# Substitutions in a nanobody against a small secreted protein

The target is a small secreted protein, or possibly one domain of it: MKATSILAGILASSAAAMPAHTIQPDQVLETSAEFAAQFNPAPVPRWTVHEARRACAQDDSLCTWRFLMDTHVAATTDVTFVVRGPGASRNSGEAQNVGDFTFTSGYDAAGFTTFAAVDNRRGLIAFPAYSDADVADGRVAGDRDYDVYYVRS

The starting nanobody, numbered sequentially along its chain: QVQLQESGGGLVQAGGSLRLSCAASGRTSGNFLMAWFRQTPGKEREFVAAIMVDLGITLYADSVKGRLTISRGNAKNTVSLQMNVLKPDDTAVYYCAAGNGFLLKGYDYWGQGTQVTVSS

Modelled complex:
């Protein structure tokens, strides 16, 4: 199989970094090696986020995220997380407490949202992430597992 | 676009202290991550410390634990690195970095760097 190396010359180096626009629906966005090196992995099951979805008001004044956070060692947390506008679909969400968790979010111009999910009881953190395609038009994302780290390094 | 400006570098004797500061201007977000890295000539850039500004959560490289402290600065969107009990091995250019996306790149914005020199 011969891939045309000329077409991949510039885009292939970018494709090795995999910009968010090339990320397929339901693909787990992975923590970069640079970022992951800053954390100590925790010896616990990966957390699973179930049924993530986002609904935004037509004027983009408000986006509401819904998902289930499953640590596999406690009852599932039913999360509602709100990002406010103007431009809510491309904005960050301030910290919000839900059950034992604190959630915050940031939006990357490459077209994805990253959450910091902090389990306050056990001092653990994970970073769920979803592309714009994952949640477009009321789409419900499939289950995704995320590595878990200690909050303190 | 975010611009980062470091300050506070300089020459200090071993065992001394310095306080570095980094100010972020432009658009910032609530999930804003700010960090310090350092680099000596001929080596790859090394992570030093990070703070998730909205959450106040801090992370440290093992090599600096207990000696260096990252914190929010007095001004909004400013972070500080308090550097105590400095060793000659801490000599490096210190870079401030920031990012909104934790996943693909880690850090999207970088400062120009400030030199820290620790004399024996």

All structures and binding changes described here are computational predictions, not experimental observations.

## F102I

In the binder's CDR3, F102 rests against target F35, T114 and F127. With isoleucine here, predicted affinity is higher, and this design becomes the template for further substitutions. I102 keeps F35 and F127, while binder N31 gains a backbone hydrogen bond with target S105. The smaller side chain may let neighbouring loops settle closer.

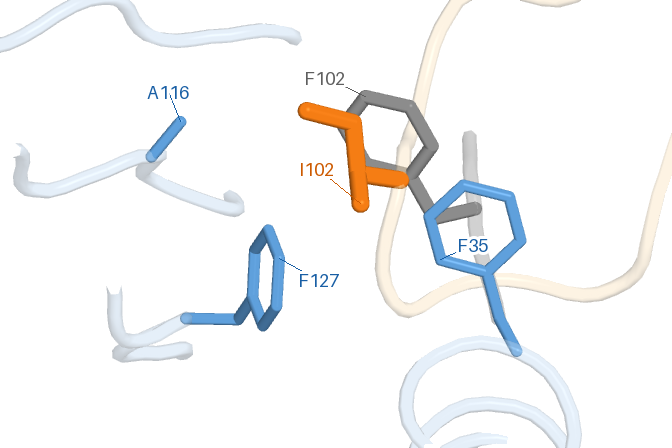
F102I near target F35, A116 and F127, with the old binder overlaid on the new pose (old side chain gray, new orange, target blue). The close-ups each come from a single predicted structure, whose polar contacts are dashed; only those that persist from model to model count as bonds in the text.

## L103D

CDR3 residue L103 contacts target T114 and A129. Aspartate ranks about the same, so the template stands. The pose shifts, placing D103 near the like charge of target D108. The contacts do not explain why this is tolerated.

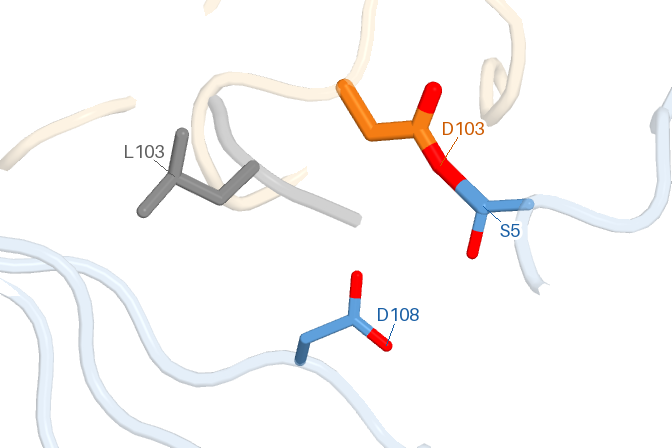
L103D near target S5 and D108, with the old binder overlaid on the new pose.

## N31R and L103I

N31 in CDR1 hydrogen-bonds to target T104, S105 and T114, while binder L103 touches target T114 and A129. Predicted affinity is far lower with this pair, which is dropped. In a shifted pose, R31 lies against T104 and S105 without those bonds, and I103 meets target F35 and T114. The lost bonds may contribute, but neither substitution is tested alone.

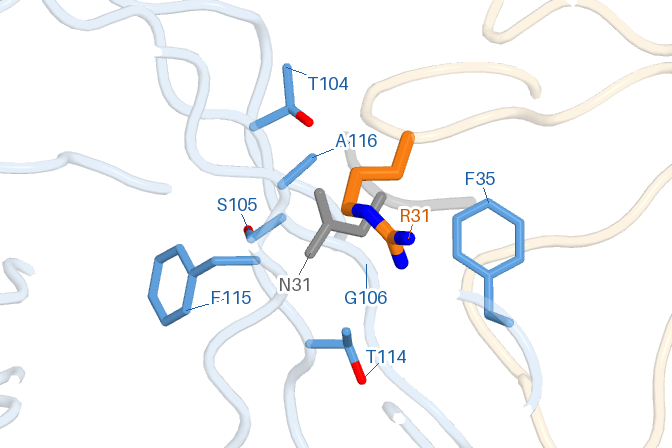
N31R among target T104, S105, G106 and T114.

## G30P and N100D

G30 in CDR1 grazes the target around S92, and N100 in CDR3 brushes target G106 and Y107. Together the substitutions are expected to hurt and are not kept. P30 contacts target S92 and E94, D100 has no stable partner, and binder N31 loses its backbone bond with target S105. Proline's rigidity or the added charge could be responsible.

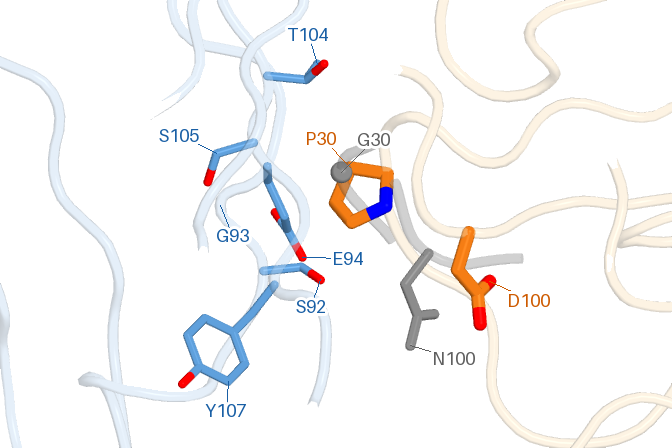
G30P and N100D with target S92, E94, S105 and Y107.

## N31I and I102F

Binder N31 bonds to target T104, S105 and T114, and binder I102 touches target F35 and F127. The variant ranks lower, leaving the template in place. The pose moves, I31 makes no lasting contact, and F102 regains T114. The first step suggests that restoring phenylalanine accounts for some of the loss.

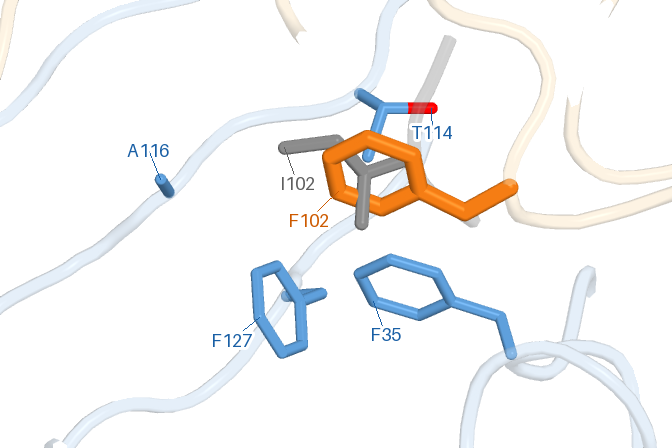
I102F beside target F35, T114 and F127.

## N31L and M52L

This step replaces the same hydrogen-bonding N31 along with CDR2 residue M52, which touches target I125. Predicted affinity is higher, and both leucines enter the template. The binder repositions: L31 only skims target S92, L52 reaches target F127, binder F32 settles on target S105 and G106, and binder S29 bonds to S92. These contacts appear to outweigh the lost asparagine bonds, though neither leucine can be credited alone.

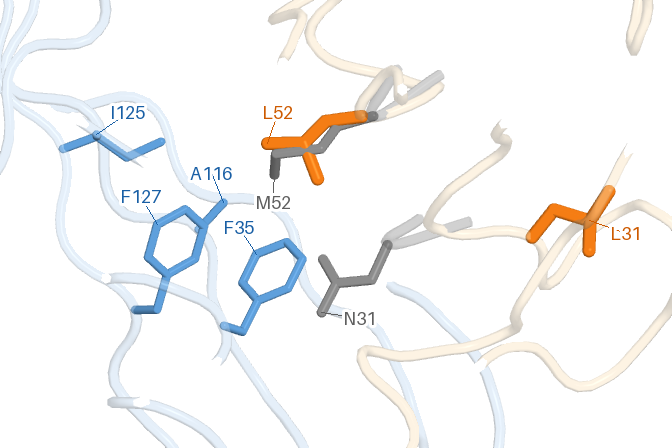
N31L and M52L with target F35, I125 and F127, the old binder overlaid on the new pose.

## G30S and Y107M

Binder G30 lightly touches target N91 and S92, while the binder's Y107, in CDR3, has no steady partner. The pair is expected to help and is carried forward. The S30 backbone bonds to S92, and binder G101 gains a backbone bond with the target's Y107. M107 makes no stable contact, so any contribution from it is probably indirect.

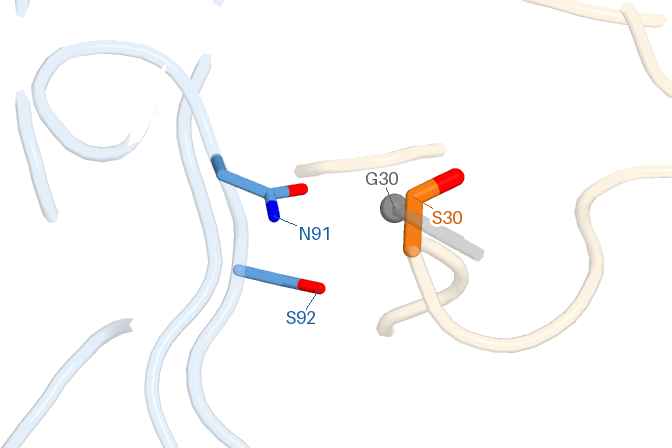
G30S next to target N91 and S92.

## L104I

L104 in CDR3 makes glancing contact with target F35 and Q38. Predicted affinity is essentially unchanged with isoleucine, and leucine stays. I104 sits more firmly on F35, apparently to little benefit.

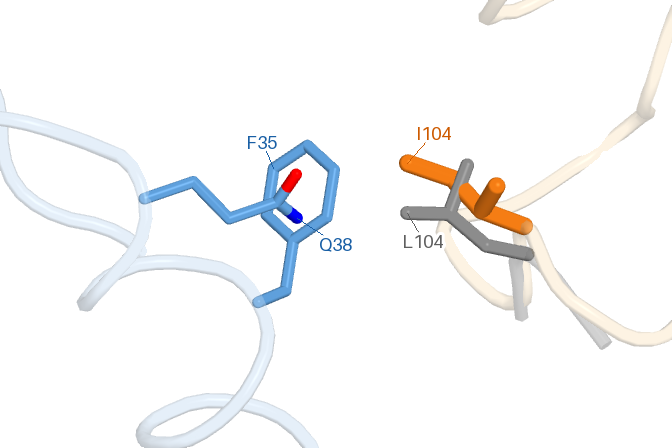
L104I beside target F35 and Q38.

## L33H and G101L

L33 in CDR1 leans on target F35, and G101 in CDR3 pairs with the backbone of target Y107. This variant ranks far lower and is discarded. H33 still touches F35, but the pose shifts and L101 lies against target D108, F112 and T114. Binder positions 100 and 101 both lose their backbone bonds to Y107. A side chain at 101 may obstruct that pairing, although the more polar histidine could also cost.

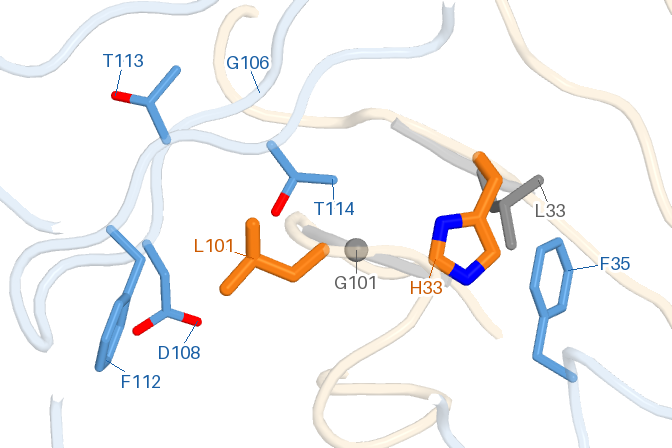
G101L and L33H with target F35, D108, F112 and T114, the old binder overlaid on the new pose.

## S30N

Binder S30 bonds through its backbone to target S92. Asparagine is expected neither to help nor to hurt, and is not adopted. It preserves that bond and adds one to target N91, which may merely replace a bond to water.

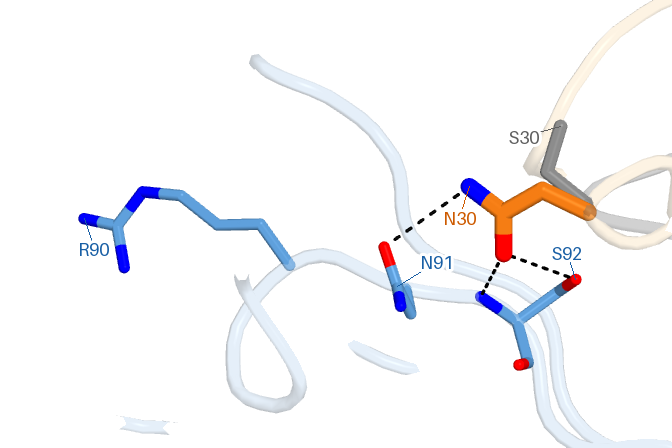
S30N near target R90, N91 and S92.

## L59F

CDR2 residue L59 nestles against target F35, Q38 and F39. Phenylalanine ranks about level with the template, which is retained. The ring touches the same residues, while binder L52 loses target F127. Leucine seems large enough for this patch.

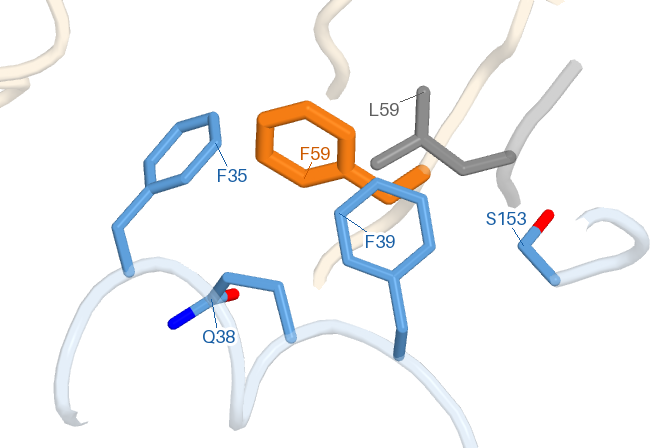
L59F with target F35, Q38, F39 and S153.

## L52M and N100R

Binder L52 contacts target F127, and binder N100 pairs with the backbone of target Y107. Predicted affinity hardly moves, and neither substitution is kept. M52 adds target F35 and F39, while R100 adds a bond to the backbone of target R90. Both original contacts survive, which may matter more than the additions.

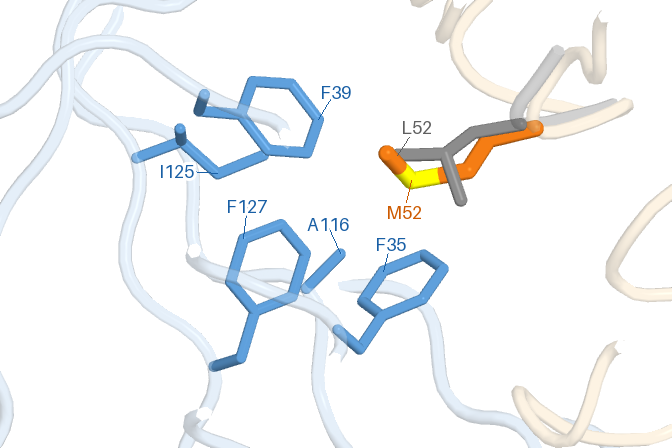
L52M among target F35, F39 and F127.

## L55V

L55 in CDR2 rests on target T104. The valine variant ranks similarly, so leucine remains. V55 only grazes target A95, T102 and T104, but binder I57 picks up target V118, possibly compensating.

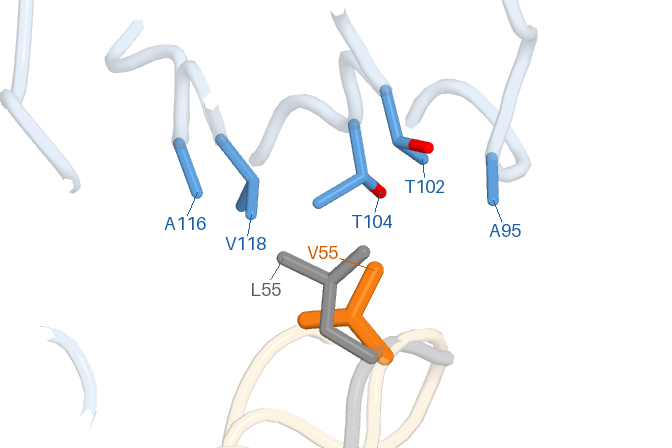
L55V near target A95, T102, T104 and V118.

## I102W

Binder I102 now contacts target T31, F35, F112 and T114, and its backbone bonds to target D108. Tryptophan is expected to hurt and is set aside. It reaches target G106, A116 and F127 and bonds to the T114 backbone, but gives up T31 and F112, while binder L52 loses F127. As with phenylalanine, an aromatic ring seems to fit less well than isoleucine.

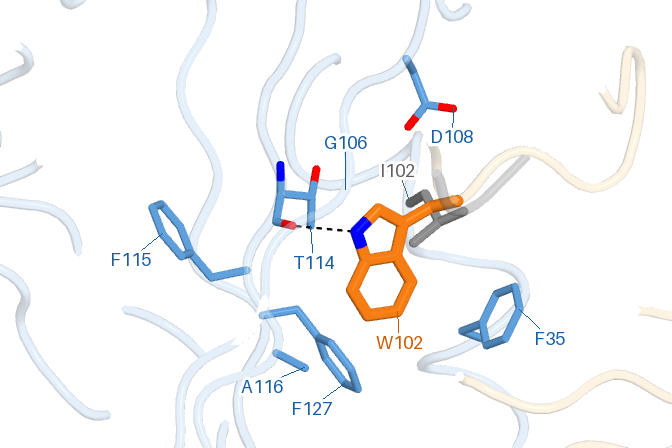
I102W among target F35, G106, T114, A116 and F127.

## S29R

S29 in CDR1 makes a backbone bond to target S92. Arginine leaves predicted affinity about where it was, and the template keeps serine. A salt bridge with target E94 replaces the bond, plausibly an even trade.

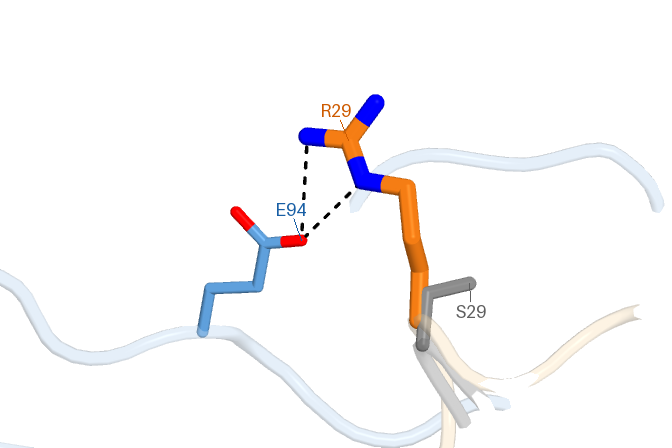
S29R beside target E94.

## D54N

D54 in CDR2 hydrogen-bonds to the backbone of target A95. With asparagine the design ranks about the same, so aspartate stays. N54 instead lies against target T104, and the binder's D108 approaches the target's like-charged D108. The charge at position 54 appears dispensable.

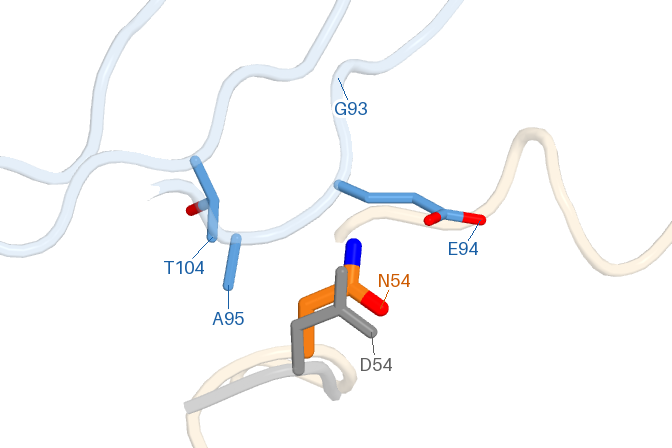
D54N near target E94, A95 and T104.

## G30S, N31L, M52L, F102I and Y107M combined

The best design carries these five substitutions, and its predicted affinity is far higher than that of the starting nanobody.

Its sequence is: QVQLQESGGGLVQAGGSLRLSCAASGRTSSLFLMAWFRQTPGKEREFVAAILVDLGITLYADSVKGRLTISRGNAKNTVSLQMNVLKPDDTAVYYCAAGNGILLKGMDYWGQGTQVTVSS

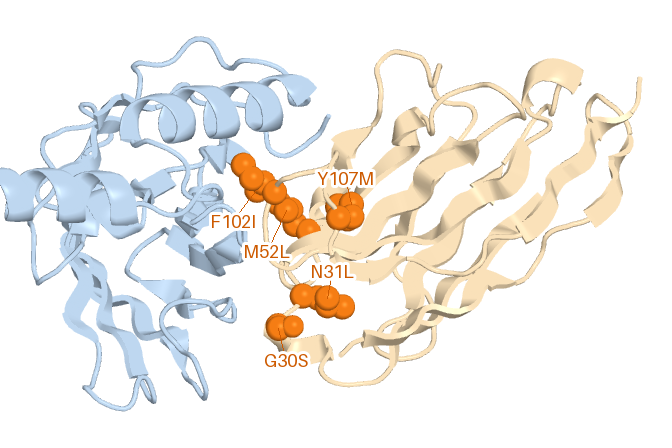
The final complex, with the target pale blue, the binder pale orange and the substituted side chains as orange spheres.

The predictions favor a binder that covers the target's hydrophobic surface with mostly aliphatic side chains. In the confidently modelled final interface, binder L33, L59 and I102 gather around target F35, while binder L52, I57 and L103 meet target F127, F39 and F112, respectively. Binder F32 lays its ring across the target strand from T104 to G106. Position 102 does best with isoleucine among the residues tried, whereas 55, 59 and 104 accept other hydrophobic side chains.

The favored polar contacts come mainly from the binder's backbone: S29 and S30 with target S92, N100 and G101 with target Y107, and I102 and L103 with target D108. Extra side-chain bonds to the target around R90 to E94 bring no predicted gain. The predictions argue against aromatic residues at binder position 102. Less certainly, since the evidence comes from paired substitutions, they also disfavor proline at 30, arginine at 31, histidine at 33, aspartate at 100 and a bulky replacement for glycine at 101.